Interviewer: The target is a phasin family protein from Halomonas kenyensis: MQNYRFDTKPFEAMLLGPARAYATLSLEYTEKLVAAQLDAAKSYTDTSLAQARSLLDVRDADSLRTYVEKQQQFATNISERLKNDAEKVVSLNQDFFQQSQKLAESNLKQAQQATSQAAKA

The starting minibinder is: MLEDVFEFADEQKEDADDLFSEIIDILAEYEDSDNVEDIVKAFEKVEKAMNDFKKKAKKKQEKLLKKL

This is the structural model for those sequences.
Amino acid sequence: MQNYRFDTKPFEAMLLGPARAYATLSLEYTEKLVAAQLDAAKSYTDTSLAQARSLLDVRDADSLRTYVEKQQQFATNISERLKNDAEKVVSLNQDFFQQSQKLAESNLKQAQQATSQAAKA
Amino acid sequence: MLEDVFEFADEQKEDADDLFSEIIDILAEYEDSDNVEDIVKAFEKVEKAMNDFKKKAKKKQEKLLKKL
Repeated sequence: MQNYRFDTKPFEAMLLGPARAYATLSLEYTEKLVAAQLDAAKSYTDTSLAQARSLLDVRDADSLRTYVEKQQQFATNISERLKNDAEKVVSLNQDFFQQSQKLAESNLKQAQQATSQAAKA
Repeated sequence: MLEDVFEFADEQKEDADDLFSEIIDILAEYEDSDNVEDIVKAFEKVEKAMNDFKKKAKKKQEKLLKKL
């Protein structure tokens, strides 16, 4: 004999799908944020090490001047990277907002259609 | 500056976890309903929670961008 408990709560089933969709969306968003943070950390580490190694080329006044100029370029590059990293996180937020809104609209539309069907019955 | 960007990302991850927990609590509140209008109410509450999250995130976003 079949156990009908799993089939006797259609409204509970209507909520489980949306709950899983929100969980998936939240996990994907978190994963993308972590990836962006790791990418930024790696880039800053690589750039900082390259700048530190350029000190090894300083041997005279001319190469010291070159090092100072590279240090100024390094500061500019770091500032531009920070803005790009912030914009990346902002973009990930906007994608999450849009996907969440589409999911909410779809769930609300389906619930409203179920209400219309019940009124006809 | 890098710390500010990472702190913002960490706060967004934490706020997203809180939002998901709130959504699950809302849906669980209506799990035993036999009324389709309660399903509409549940998703209306979810929509409000998402809008509150978006407002909070936009305020933090604005604060971060002013520092840059």

Designer: All structures and binding changes here are computed, reflecting how a structure prediction model rates each variant's interface, with nothing measured.

Interviewer: The first candidate makes the binder mutations p.Phe43Lys and p.Leu65Ala. What do the original residues touch?

Designer: Phe43, in the binder's second helix, nestles among target Leu15, Pro18, Asn107, Leu108 and Ala111, while Leu65 grazes target Ala86. Predicted binding is greatly reduced, and the binder cannot be placed reliably. Putting a charge in that largely hydrophobic pocket is the likelier cause.

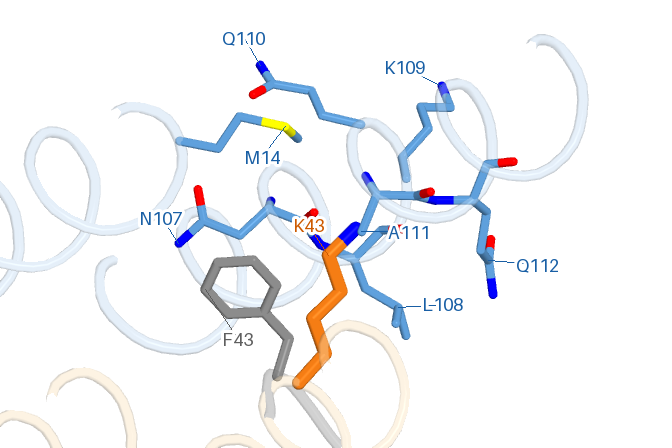
The mutation p.Phe43Lys, overlaid on the earlier pose near target Met14, Leu108 and Ala111, with the old side chain gray, the new one orange and target residues blue. In every panel, a dashed line is a polar contact in that particular model; the description keeps to bonds found in a majority of the models.

Interviewer: What about p.Asp10Tyr with p.Met50Asn?

Designer: Asp10, in the first helix, hydrogen-bonds to target Gln37, and Met50 lies against target Tyr22 and Ser100. This candidate ranks worse, and its pose is uncertain. Either a bulky ring at position 10 or a short polar group at 50 could be responsible.

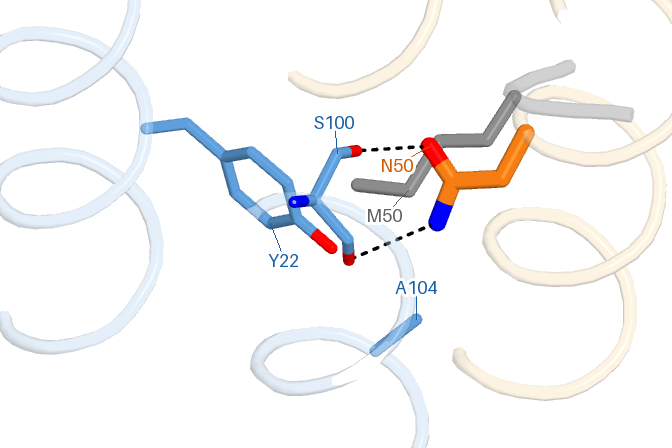
The mutation p.Met50Asn beside target Tyr22, Ser100 and Ala104.

Interviewer: And p.Leu2Pro with p.Ala9Ile?

Designer: Leu2 meets target Tyr44 and Leu82, and Ala9 faces target Gln37 and Val89. Predicted affinity is much higher, making this the baseline. Each keeps its partners, and Ile9 also reaches target Leu33. Isoleucine probably fills space that alanine leaves empty, while proline may suit the start of the helix.

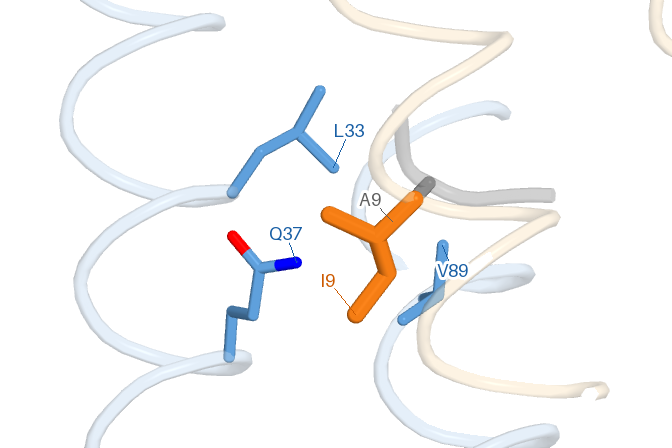
The mutation p.Ala9Ile among target Leu33, Gln37 and Val89.

Interviewer: How do p.Met1Gly, p.Val36Leu and p.Glu44Lys fare together?

Designer: Met1 only brushes target Leu82, as Glu44 does target Leu108. Val36 rests on target Phe11, Ala114 and Thr115. Predicted binding is improved, and all three join the baseline. Leu36 adds target Met14, Lys44 settles against Leu108, and binder Asp32 gains a salt bridge to target Lys9. Longer side chains may cover this hydrophobic surface better, though no single mutation can take the credit.

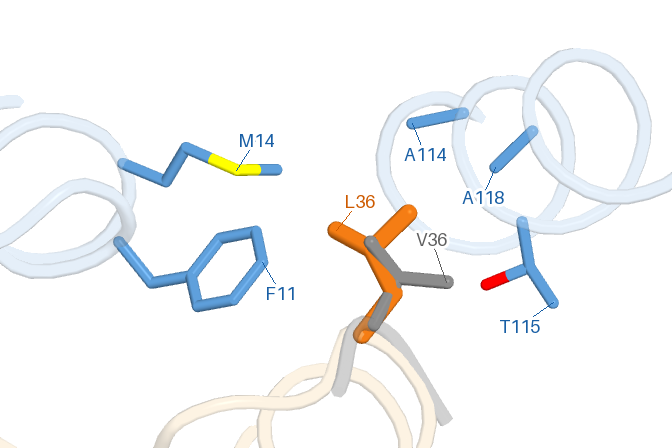
The mutation p.Val36Leu near target Phe11, Met14, Ala114 and Thr115.

Interviewer: What happens with p.Pro2Ser and p.Leu68Tyr?

Designer: Pro2 touches target Tyr44 and Leu82, and Leu68, at the binder's opposite terminus, touches target Leu82 and Lys83. The pair is computed to be unfavorable. Both replacements keep those neighbours, but the distant Asp32 salt bridge disappears. More polar side chains may be a poorer match for Leu82.

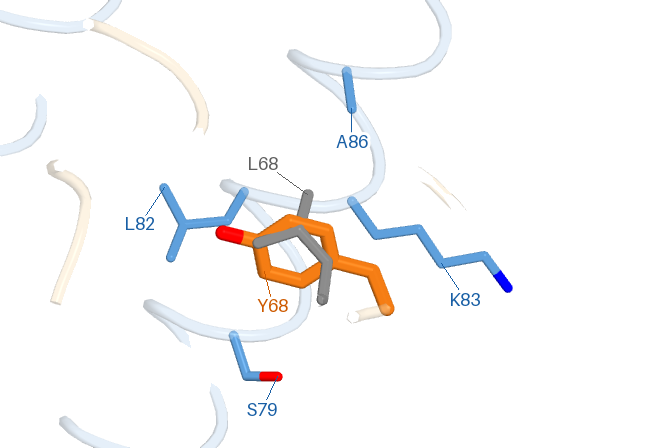
The mutation p.Leu68Tyr beside target Leu82 and Lys83.

Interviewer: Take p.Pro2Glu, p.Asp34Ser and p.Glu37Gln.

Designer: Pro2 sits by target Tyr44 and Leu82, Asp34 in the binder's connecting loop skims target Phe11, and Glu37 skims target Thr115. Predicted affinity is lower. Gln37 of the binder draws closer to Thr115, and the other two keep their partners. The contacts offer little explanation, though losing proline may matter.

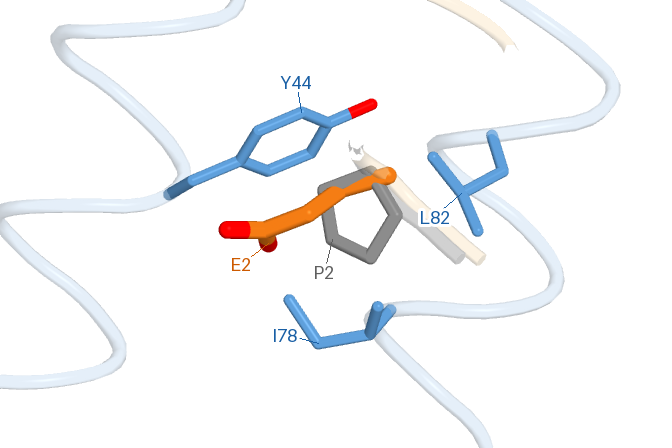
The mutation p.Pro2Glu near target Tyr44, Ile78 and Leu82.

Interviewer: What do p.Glu31Met and p.Val46Thr do?

Designer: Glu31, in the loop, is near the like charge of target Glu12, and Val46 contacts target Tyr22. Predicted binding is essentially unchanged, so the baseline stays. Met31 removes the repulsion and lies along target Glu12, Leu15 and Leu16, while Thr46 largely lets go of Tyr22. A gain and a loss may cancel.

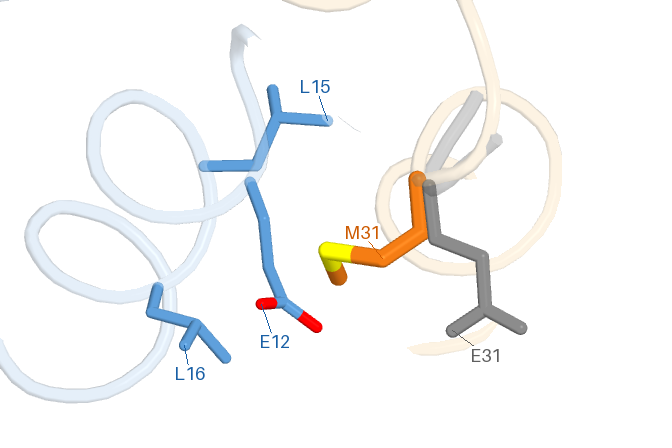
The mutation p.Glu31Met beside target Glu12, Leu15 and Leu16.

Interviewer: And p.Asp10Gln with p.Leu64Ile?

Designer: Asp10 has its hydrogen bond to target Gln37, and Leu64 leans on target Ala86. The candidate ranks about level and is not kept. Ile64 preserves the contact, but Gln10 gives up the bond, which suggests that bond is dispensable here.

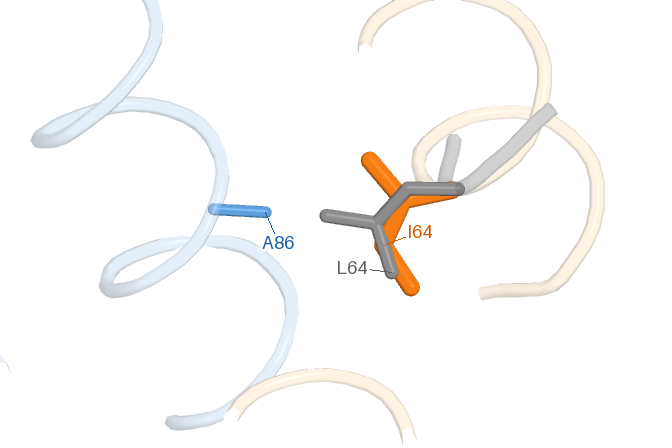
The mutation p.Leu64Ile next to target Ala86.

Interviewer: How about p.Ile24Leu and p.Asp32Glu?

Designer: Ile24 contacts target Ala19, and Asp32 pairs with target Lys9. Predicted affinity holds steady, as does the baseline. Leu24 eases away from Ala19, and Glu32 touches Lys9 without the salt bridge. Neither interaction seems decisive.

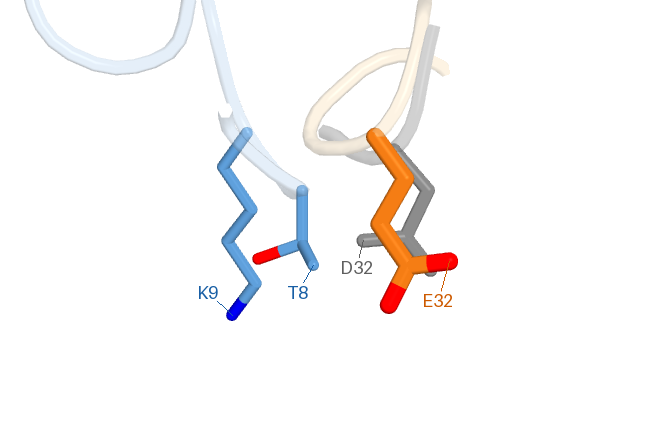
The mutation p.Asp32Glu near target Thr8 and Lys9.

Interviewer: Consider p.Ile9Ala with p.Ser33Ala.

Designer: Ile9 fits between target Leu33, Gln37 and Val89, whereas Ser33, in the loop, just brushes target Phe11. These are predicted to impair binding severely. Ala9 retains only Gln37, and Ala33 remains marginal. Together with the earlier gain when isoleucine arrived, this points to hydrophobic bulk at position 9, although neither candidate isolates it.

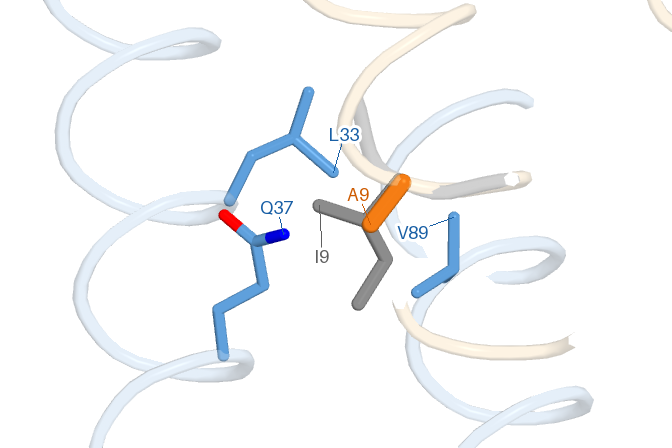
The mutation p.Ile9Ala among target Leu33, Gln37 and Val89.

Interviewer: What comes of p.Pro2Ser, p.Phe43Trp and p.Phe53Leu?

Designer: Pro2 adjoins target Tyr44 and Leu82, Phe43 fills the pocket between target Leu15 and Ala111, and Phe53 meets target Phe96 and Phe97. The combination ranks far worse. Trp43 hydrogen-bonds to the backbone of target Met14 and reaches target Ala104, but leaves Leu15 and Ala111. Leu53 loses Phe96, and Ser2 loses Leu82. Tryptophan may be too large and leucine too small, with serine possibly adding to the cost.

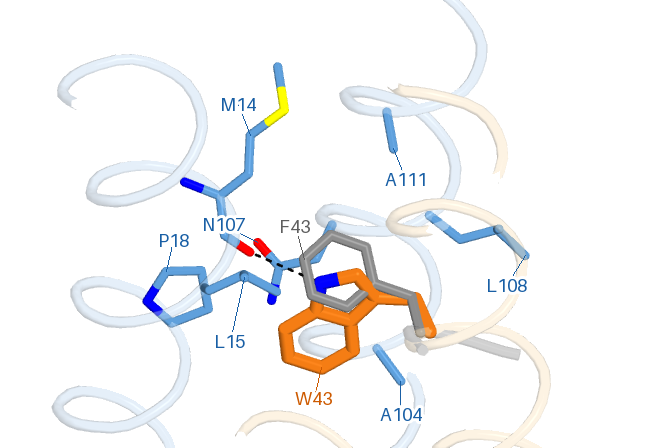
The mutation p.Phe43Trp near target Met14, Pro18, Ala104 and Leu108.

Interviewer: And p.Phe43Tyr with p.Phe53Tyr?

Designer: The same phenylalanines are involved, one in the pocket by target Pro18 and Leu108, the other against target Phe96 and Phe97. The pair is computed to be favorable and becomes the baseline. Tyr43 loses Leu15 but keeps the rest of its pocket and hydrogen-bonds to the target Met14 backbone. Tyr53 keeps Phe96, leaves Phe97 and bonds to target Asn93. Tyrosine plausibly adds polar anchoring while preserving ring size. Trp43 also bonds to Met14, so that bond alone seems insufficient.

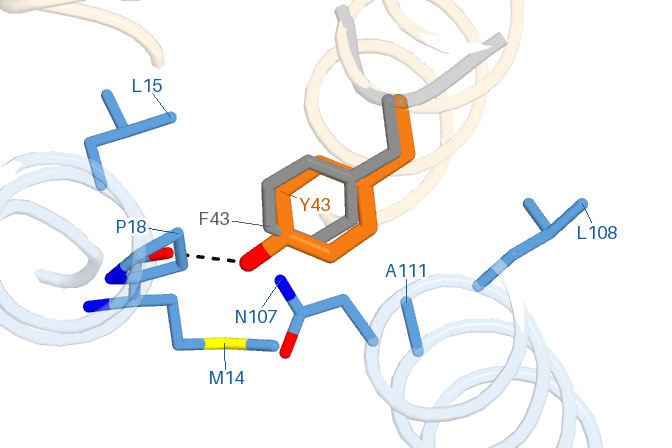
The mutation p.Phe43Tyr among target Met14, Pro18, Asn107, Leu108 and Ala111.

Interviewer: Now p.Pro2Val, p.Phe6Thr and p.Leu36Val?

Designer: Pro2 contacts target Tyr44 and Leu82, Phe6 covers target Ala40 and Ala41, and Leu36 meets target Phe11, Met14 and Ala114. Predicted binding is reduced. Val2 keeps its neighbours, Thr6 abandons the alanines, and Val36 trades Met14 for target Thr115. The shorter side chains at 6 and 36 probably leave hydrophobic surface uncovered.

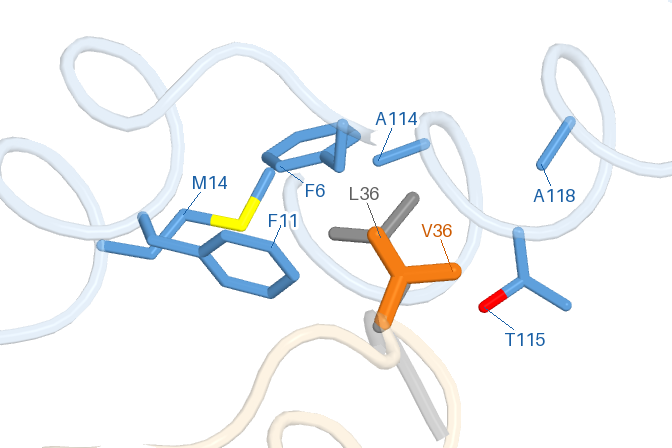
The mutation p.Leu36Val near target Phe11, Met14, Ala114 and Thr115.

Interviewer: What about p.Lys13Tyr, p.Ile39Val and p.Lys54Ala?

Designer: Lys13 lies along target Leu33 and hydrogen-bonds to target Gln37. Ile39 touches target Phe11, Met14 and Leu15, and Lys54 touches target Phe97. Predicted affinity is much lower. Tyr13 adds target Thr30 and Val34, bonding to the latter's backbone, and Ala54 still meets Phe97. But Val39 retains only Met14, and binder Ile9 loses Leu33. The loosened packing may outweigh tyrosine's additions.

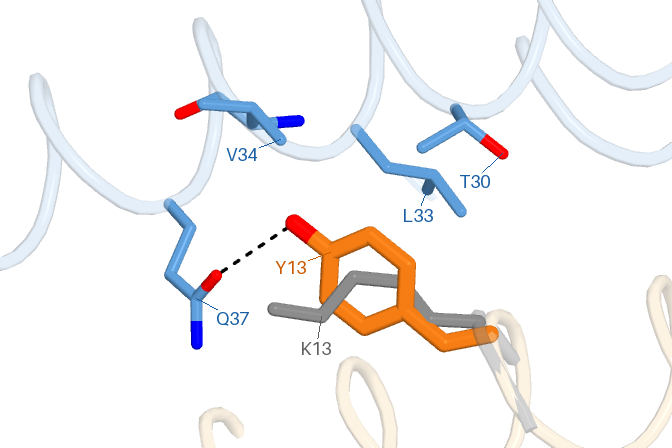
The mutation p.Lys13Tyr beside target Thr30, Leu33, Val34 and Gln37.

Interviewer: And p.Val5Gln alongside p.Ile39Val?

Designer: Val5 rests against target Leu82, and Ile39 against target Phe11, Met14 and Leu15. This ranks far worse than the baseline. Gln5 adds target Ala86 and a hydrogen bond to the target Asp85 backbone, while Val39 loses Leu15. Both candidates with Val39 fall steeply, implicating isoleucine's extra carbon, though other mutations accompany it each time.

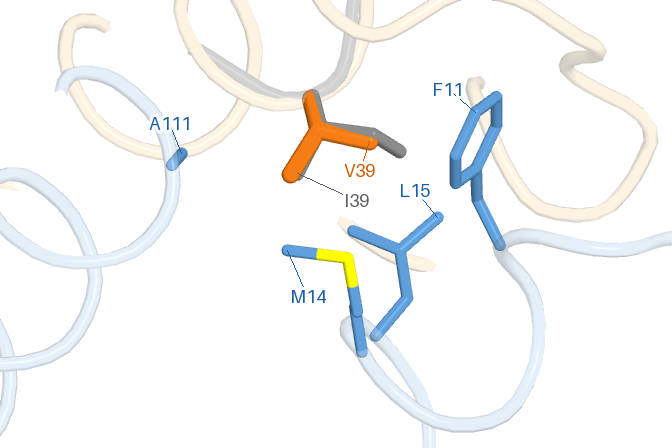
The mutation p.Ile39Val near target Phe11, Met14 and Leu15.

Interviewer: How do p.Gly1Ser and p.Ala16Met compare?

Designer: Gly1 hardly meets target Leu82, and Ala16 faces target Tyr29. Predicted binding is sharply reduced. Ser1 stays peripheral, and Met16 extends to target Ser26 and Phe96, yet binder Ile9 and Gln12 both lose target Leu33. Methionine may act as a wedge where the helices need to sit close.

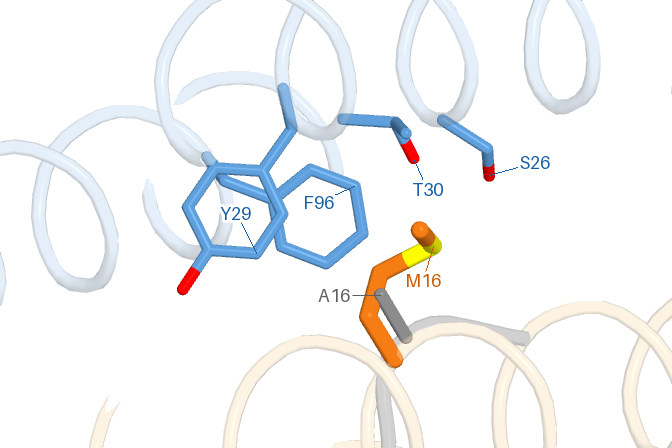
The mutation p.Ala16Met among target Ser26, Tyr29 and Phe96.

Interviewer: What of p.Leu36Ile with p.Lys44Ala?

Designer: Leu36 contacts target Phe11, Met14 and Ala114, and Lys44 runs along target Leu108. They are predicted to impair binding. Ile36 gains target Thr115 but loses Phe11 and Met14, and Ala44 scarcely reaches Leu108. Like valine, isoleucine branches near the backbone, which may deny it leucine's reach.

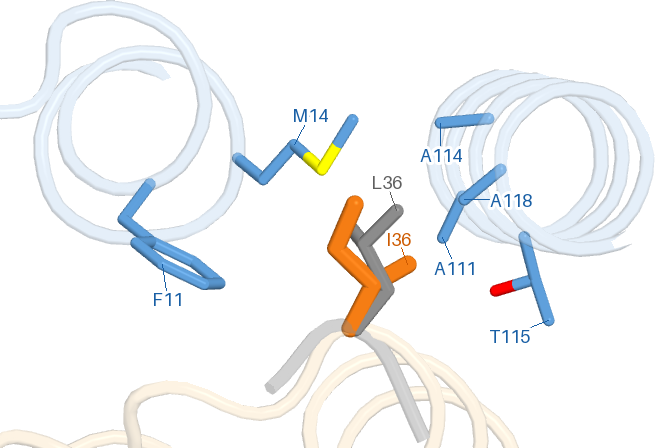
The mutation p.Leu36Ile near target Phe11, Met14, Ala114 and Thr115.

Interviewer: Which design comes out best overall?

Designer: The baseline carrying p.Met1Gly, p.Leu2Pro, p.Ala9Ile, p.Val36Leu, p.Phe43Tyr, p.Glu44Lys and p.Phe53Tyr. It ranks far better than the start, with a confidently predicted interface.

Its sequence is: GPEDVFEFIDEQKEDADDLFSEIIDILAEYEDSDNLEDIVKAYKKVEKAMNDYKKKAKKKQEKLLKKL

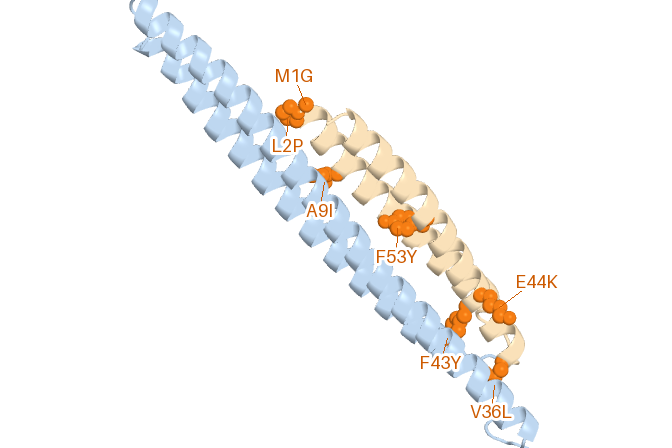
The whole final complex, with the target pale blue, the binder pale orange and side chains that differ from the start as orange spheres.

Interviewer: So what does this target want from a binder?

Designer: The predictions favor closely fitted hydrophobic side chains along both binder helices, though every mutation comes with others, so individual preferences are inferred. On the first helix, they favor Pro2 by target Tyr44 and Leu82, Phe6 over target Ala40 and Ala41, Ile9 between target Leu33 and Val89, and a small Ala16 opposite target Tyr29.

On the second, they favor Leu36 and Ile39 against target Phe11 and Met14, and long side chains at 44 and 50. Tyrosines at 43 and 53 offer ring packing plus hydrogen bonds to the target Met14 backbone and Asn93.

They argue against lysine or tryptophan at 43, shrinking 9, 39 or 53, branching near the backbone at 36, enlarging 16 and replacing Pro2. The polar contacts at 10 and 32 look more forgiving, and added contacts seem to offer little when neighbouring packing is lost.